# Fitting a minibinder to a YqzH-like protein

The surface our binder covers is mostly helical, with aromatic and aliphatic side chains lying among charged ones and loops at the margins. It belongs to a YqzH-like protein from Bacillaceae.

Target sequence: MKNLQDAFYNWLSIKVVSNARPNDKAAQETLAYFDAVLKEDYHVEKILQIEEKEDLYYVHYMHQGEKKSMRFPKELVDFMLQAIEKEPHKYPIIE

Starting minibinder, 69 residues: QISIDEAEKELEKLYKKLAKKLNKKQSKRLKRQFRYLRLFVIEAIYFGKASFEIEKEMLEDFVEKLKKQ

This is the structural model for those sequences.
Amino acid sequence: MKNLQDAFYNWLSIKVVSNARPNDKAAQETLAYFDAVLKEDYHVEKILQIEEKEDLYYVHYMHQGEKKSMRFPKELVDFMLQAIEKEPHKYPIIE
Amino acid sequence: QISIDEAEKELEKLYKKLAKKLNKKQSKRLKRQFRYLRLFVIEAIYFGKASFEIEKEMLEDFVEKLKKQ
Repeated sequence: MKNLQDAFYNWLSIKVVSNARPNDKAAQETLAYFDAVLKEDYHVEKILQIEEKEDLYYVHYMHQGEKKSMRFPKELVDFMLQAIEKEPHKYPIIE
Repeated sequence: QISIDEAEKELEKLYKKLAKKLNKKQSKRLKRQFRYLRLFVIEAIYFGKASFEIEKEMLEDFVEKLKKQ
């Protein structure tokens, strides 16, 4: 990951997958990895909420003592979930 | 920039190399999660978001963090 925006993009992509697949322990553990990257490597203090408006996701977070936000096209973020759903036999849920 | 097919082959080589650094418990965890990590790499290449080398660094970091658990 090159920067904070890439780290948040990856985190959000797997967060969407984990939300859609709540019993998928592998997705949960992968989400935990990207959460650790945000918090340990980029010093994100807290992720407050994800807001959906039209064709965008907004991620609201605390960083450097300030409330900040990033936005991402839903089309790009949802790509990972859509790839999984096209080939579900490759991604069995492992509880 | 490599093709998707070339990226898949390089990912398999990298997976085997990284798995050798791990004990049995860690290797099972890597195997379980690698299918999702592979998707991140393939997506980055497909959309031209990053080079394979940058994505390789992510996978190496994942394994290093896994070894510390």

Every structure and outcome here is a model's prediction, and none comes from an experiment.

The binder meets the target through its second and third helices and the loop between them. Each candidate mutates the best design so far, the incumbent, and is compared with it.

## Q33D and Y46F

Our first candidate, with Q33D and Y46F, is expected to be a weaker binder. In the binder's second helix, Gln33 hydrogen-bonds to target Thr30. Aspartate loses those bonds and puts a negative charge beside target Glu29, which probably repels it. Binder residue 46 also lets go of target Phe79.

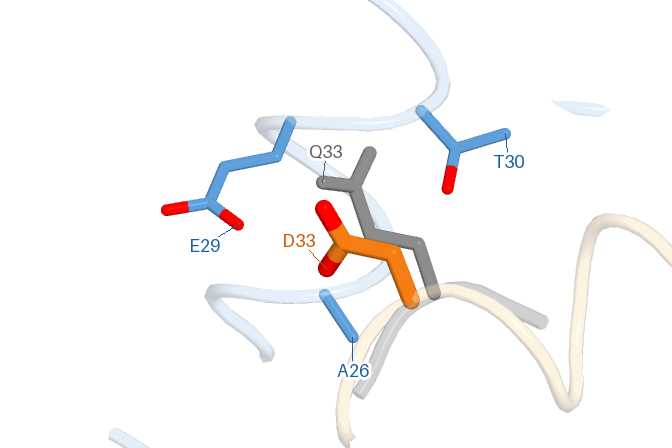
Q33D beside target Ala26, Glu29 and Thr30, with the old side chain gray, the new one orange and target residues blue. In every panel, a dashed line is a polar contact in that particular model; the text goes by what most predictions agree on, which may be fewer bonds.

## Y36F and F40V

Y36F with F40V is predicted to destabilize the complex severely. Binder Tyr36 hydrogen-bonds to target Asp24, while binder Phe40 rests against target Ile14, Phe34 and Met80. Removing the hydroxyl from one and the ring from the other leaves no reliable binding arrangement in the model, and either loss could be responsible.

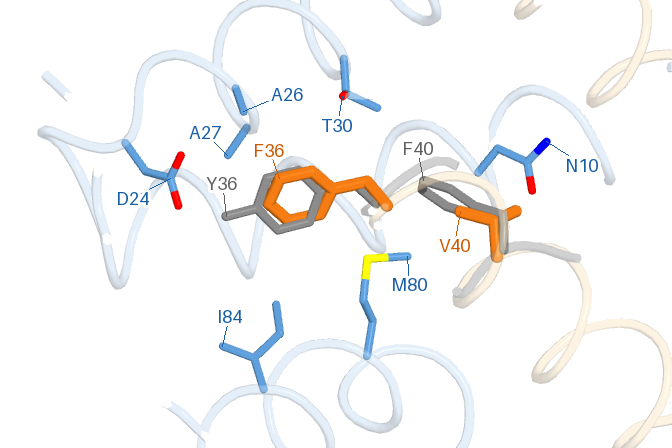
Y36F and F40V among target Asn10, Asp24, Met80 and Ile84.

## Y46F and F62Y

For Y46F and F62Y, the predicted effect is negative. Binder residue 46 still touches target Phe79, and residue 62, in the third helix, still touches target Tyr33. Binder Gln33 loses a bond to the target's backbone, but contacts form elsewhere, so the cause is unclear.

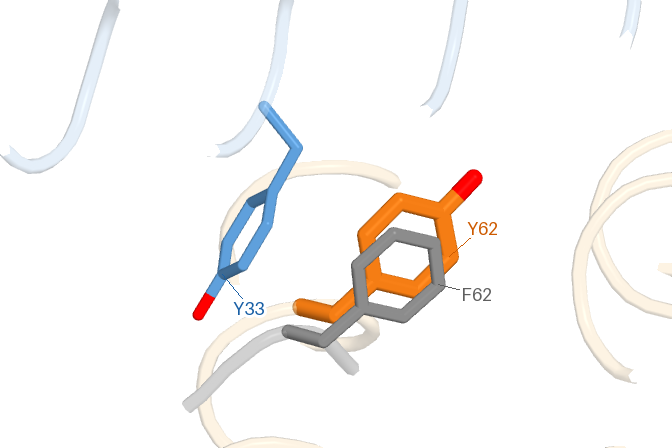
F62Y next to target Tyr33.

## R32Y and F40H

With R32Y and F40H, we expect a much weaker binder. Tyrosine cannot keep the salt bridge from binder Arg32 to target Glu29. Histidine at 40 gains a hydrogen bond to target Asn10 but leaves target Ile14, and its polar ring may suit this largely hydrophobic patch poorly.

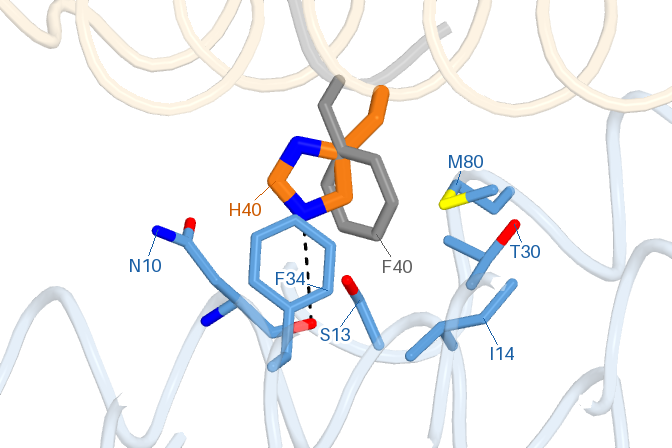
F40H with target Asn10, Ile14, Phe34 and Met80.

## R38K and L39I

R38K and L39I are predicted to destabilize the complex. Neither side chain at binder position 38 holds a lasting contact, and Ile39 meets target Met80, Ile84 and Tyr91 just as leucine does. The contacts explain little, though isoleucine's branching near the backbone may sit less comfortably in the helix.

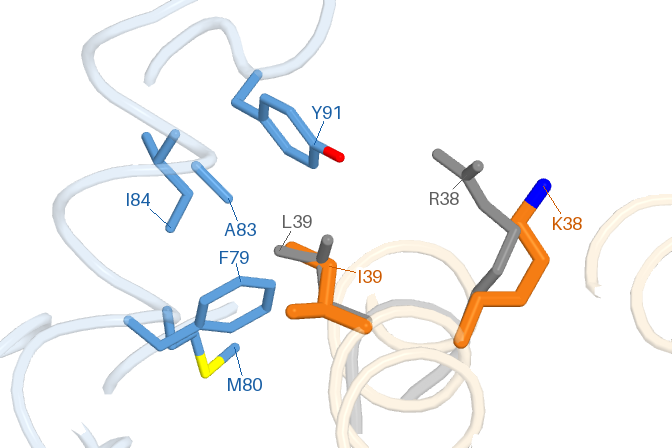
L39I and R38K near target Met80, Ile84 and Tyr91.

## Q33K and E43V

The predicted effect of Q33K with E43V is strongly negative. In the incumbent, binder Gln33 hydrogen-bonds to target Thr30, and binder Glu43 to target Tyr9. Valine cannot make the latter bond, but the model finds no convincing placement for this candidate, so we cannot trace the damage.

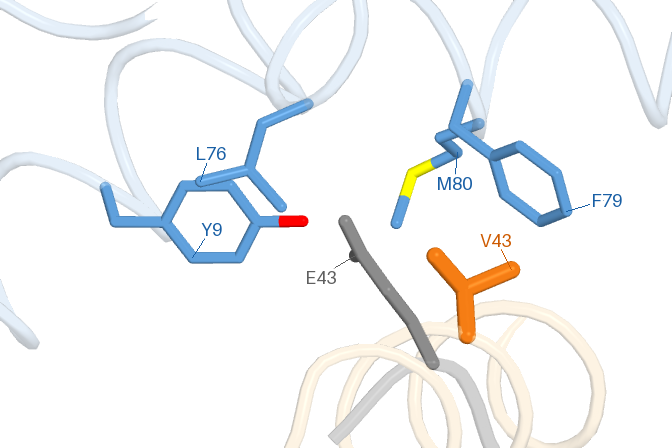
E43V near target Tyr9, Leu76, Phe79 and Met80.

## E43N and F47E

The candidate carrying E43N and F47E is expected to bind more weakly. The shorter Asn43 loses the hydrogen bond to target Tyr9. Binder Glu47 picks it up, but gives up phenylalanine's packing against target Leu76 and Phe79, plausibly a poor exchange.

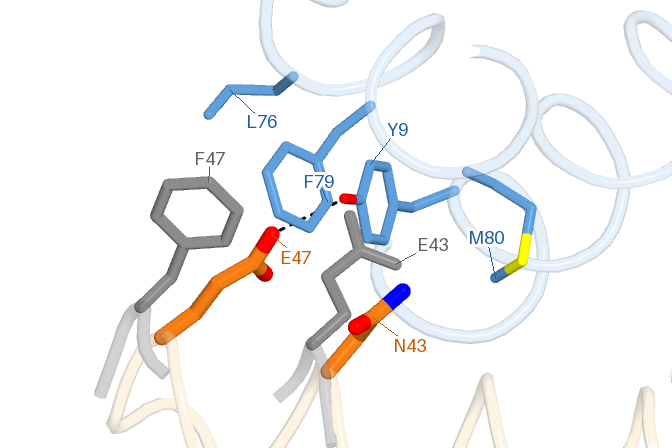
E43N and F47E beside target Tyr9, Leu76 and Phe79.

## K49R and M58P

Together, K49R and M58P have a large negative predicted effect. In the binder's loop, Arg49 still touches target Tyr9 but lacks lysine's hydrogen bond to it. Replacing binder Met58 removes packing on target Met1 and Phe34, along with a backbone bond to target Tyr33. Proline may also distort the third helix.

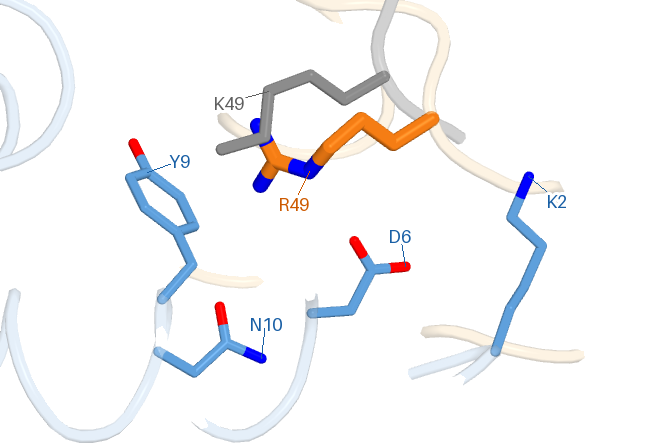
K49R with target Lys2, Asp6, Tyr9 and Asn10.

## I54D and F62L

I54D and F62L are predicted to stabilize the complex. In the binder's third helix, Ile54 merely rests against target Lys2, whereas aspartate adds a salt bridge. Leu62 keeps the contact with target Tyr33, and binder Tyr36 now reaches target Val17 and Thr30. The charge pairing is a tempting explanation, though neither mutation is tested alone. This candidate becomes the incumbent.

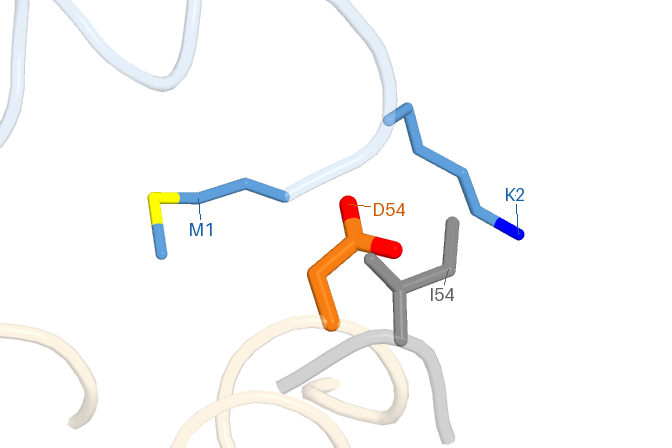
I54D beside target Met1 and Lys2.

## Y36W and D61L

Adding Y36W and D61L is expected to give a far weaker binder, and the model cannot place it with confidence. Tryptophan lacks the hydroxyl that binder Tyr36 offers target Asp24, and leucine cannot reproduce the hydrogen bond from binder Asp61 to target Tyr33. Either could matter.

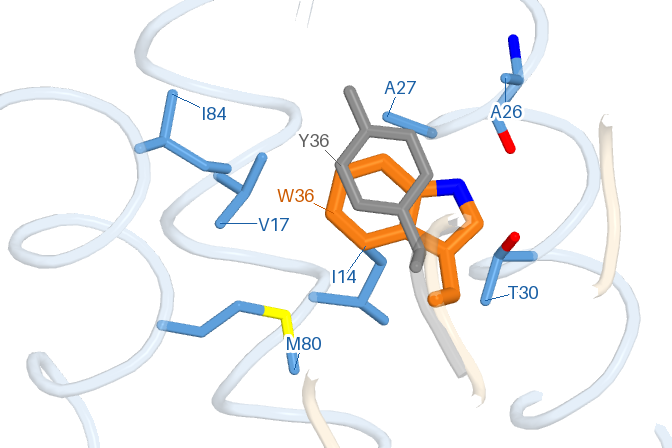
Y36W among target Ile14, Val17, Thr30 and Ile84.

## E57L and D61Q

E57L with D61Q is predicted to destabilize the complex greatly. Binder position 57 has no stable target contact before or after. Gln61 removes a negative charge near target Asp41, yet only grazes target Tyr33, losing aspartate's hydrogen bond. Binder Met58 loses its hold on that tyrosine too. Those contacts appear to outweigh any relief from repulsion.

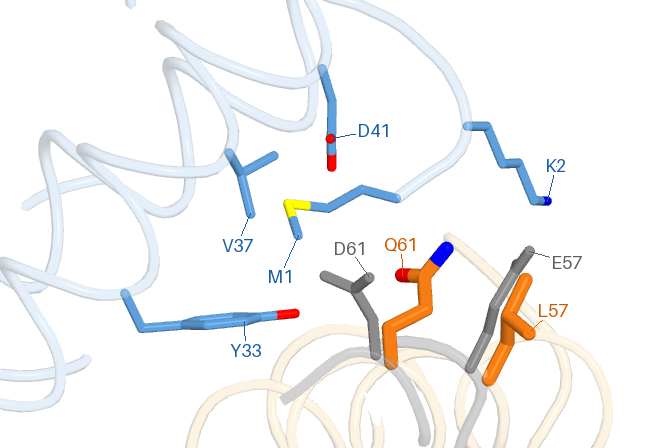
D61Q and E57L near target Met1, Tyr33 and Asp41.

## F40L and E43P

For F40L and E43P, the predicted effect is negative. Binder Leu40 keeps target Asn10, Phe34 and Met80 but no longer reaches Ser13 or Ile14. Binder Pro43 loses the hydrogen bond to target Tyr9 and, having no backbone NH, may strain the second helix.

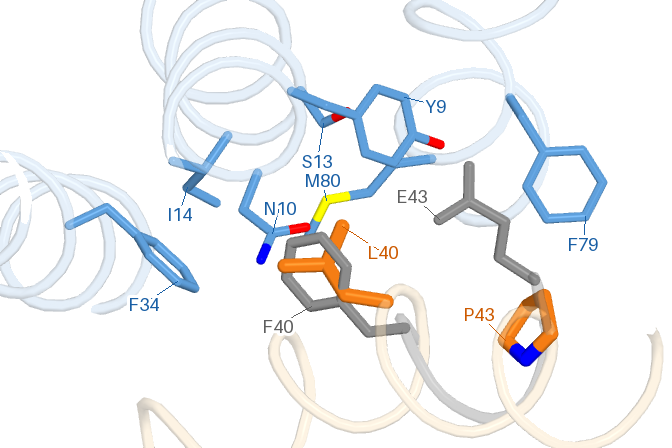
F40L and E43P with target Tyr9, Asn10, Phe34, Phe79 and Met80.

## R32H and Y36W

We expect a much weaker binder from R32H and Y36W. Binder His32 loses the salt bridge to target Glu29. Binder Trp36 keeps most of tyrosine's packing and adds target Met80, but the bond to target Asp24 disappears. Hydrophobic bulk seems unable to replace these polar links.

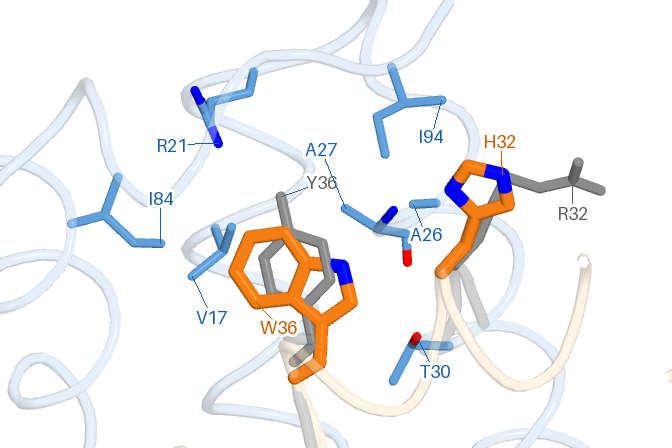
Y36W and R32H near target Val17, Ala26, Ile84 and Ile94.

## Q33I and F40L

With Q33I and F40L, the candidate is expected to be a stronger binder. Binder Gln33 has already lost its hydrogen bonds in the incumbent, so isoleucine may supply the same packing on target Glu29 and Thr30 without burying an unpaired amide. Leu40 again keeps target Asn10, Phe34 and Met80, and binder Glu55 gains a bond to the backbone of target Met1.

F40L now appears in both a gain and a loss, which suggests that Pro43 was the earlier problem, without showing that leucine itself helps. This is our new incumbent.

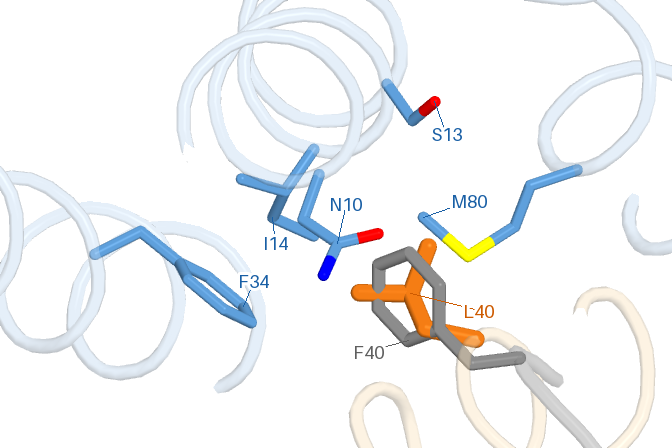
F40L among target Asn10, Ile14, Phe34 and Met80.

## K65R and K68R

K65R and K68R have an essentially neutral predicted effect. Near the binder's C-terminus, Arg65 keeps the salt bridge to target Asp41 and adds one to target Glu40, but leaves target Val37. Position 68 stays unengaged. Either positive side chain seems to serve, and the incumbent remains.

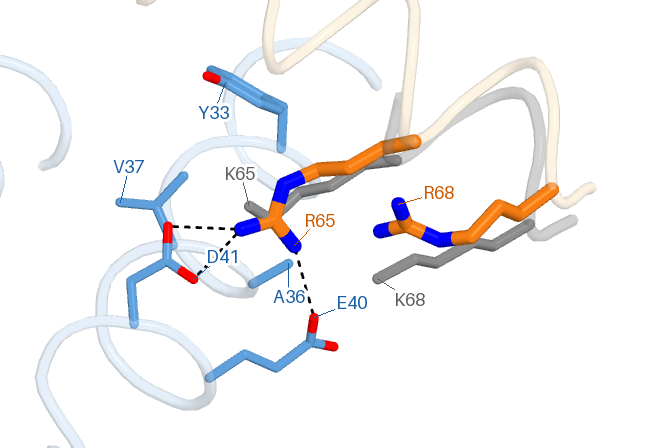
K65R and K68R near target Tyr33, Val37, Glu40 and Asp41.

## L37V and E43R

L37V with E43R is predicted to destabilize the complex. Binder residue 37 shifts from target Tyr33 to Phe34. Binder Arg43 gains hydrogen bonds to target Asn10 and Ser13 but loses the one to Tyr9. The new bonds may not compensate, and valine's low helix propensity could contribute.

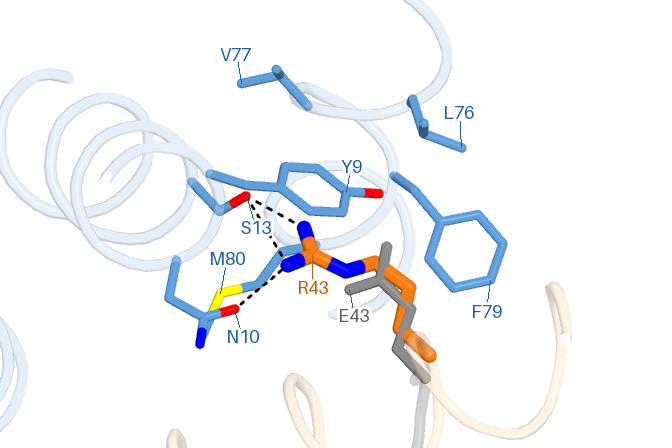
E43R with target Tyr9, Asn10, Ser13 and Phe79.

## The resulting design

The best design overall carries Q33I, F40L, I54D and F62L. It is expected to be a far stronger binder than the starting design, and its interface is predicted with confidence.

Final sequence: QISIDEAEKELEKLYKKLAKKLNKKQSKRLKRIFRYLRLLVIEAIYFGKASFEDEKEMLEDLVEKLKKQ

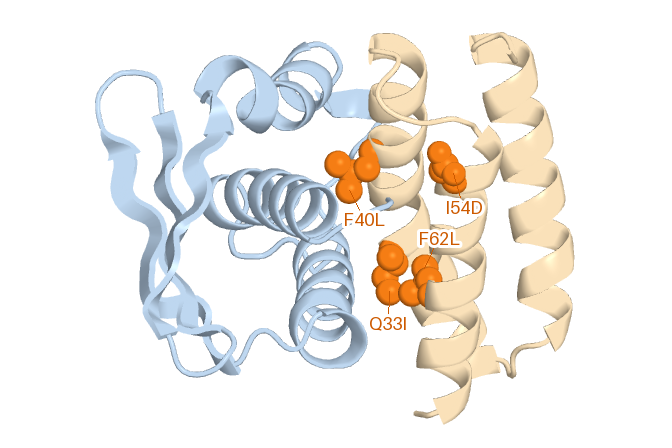
The whole final complex, with the target pale blue, the binder pale orange and side chains that differ from the start as orange spheres.

## What this target wants

Because the mutations come in pairs, these preferences are inferences. Along the binder's second helix, the predictions favor a hydrophobic center: isoleucine at 33 against target Thr30, leucine at 39 against target Met80, Ile84 and Tyr91, and leucine or phenylalanine at 40 against target Phe34 and Met80. Binder Phe47 extends this packing to target Phe79.

Around that center, they favor specific polar partners. Binder Arg32 pairs with target Glu29, binder Tyr36 with target Asp24, and binder Glu43 with target Tyr9. Every candidate that replaces one of these fares worse.

On the third helix, they favor Met58, Asp61 and Leu62 around target Tyr33, with a positive side chain at 65 facing target Asp41. Aspartate suits binder position 54 beside target Lys2, although the final model shows them touching without a salt bridge.

The predictions argue against proline in the contact helices, a charged side chain at binder position 33, valine or histidine at 40, and trading the hydrogen bonds of Tyr36 or Asp61 for a larger side chain.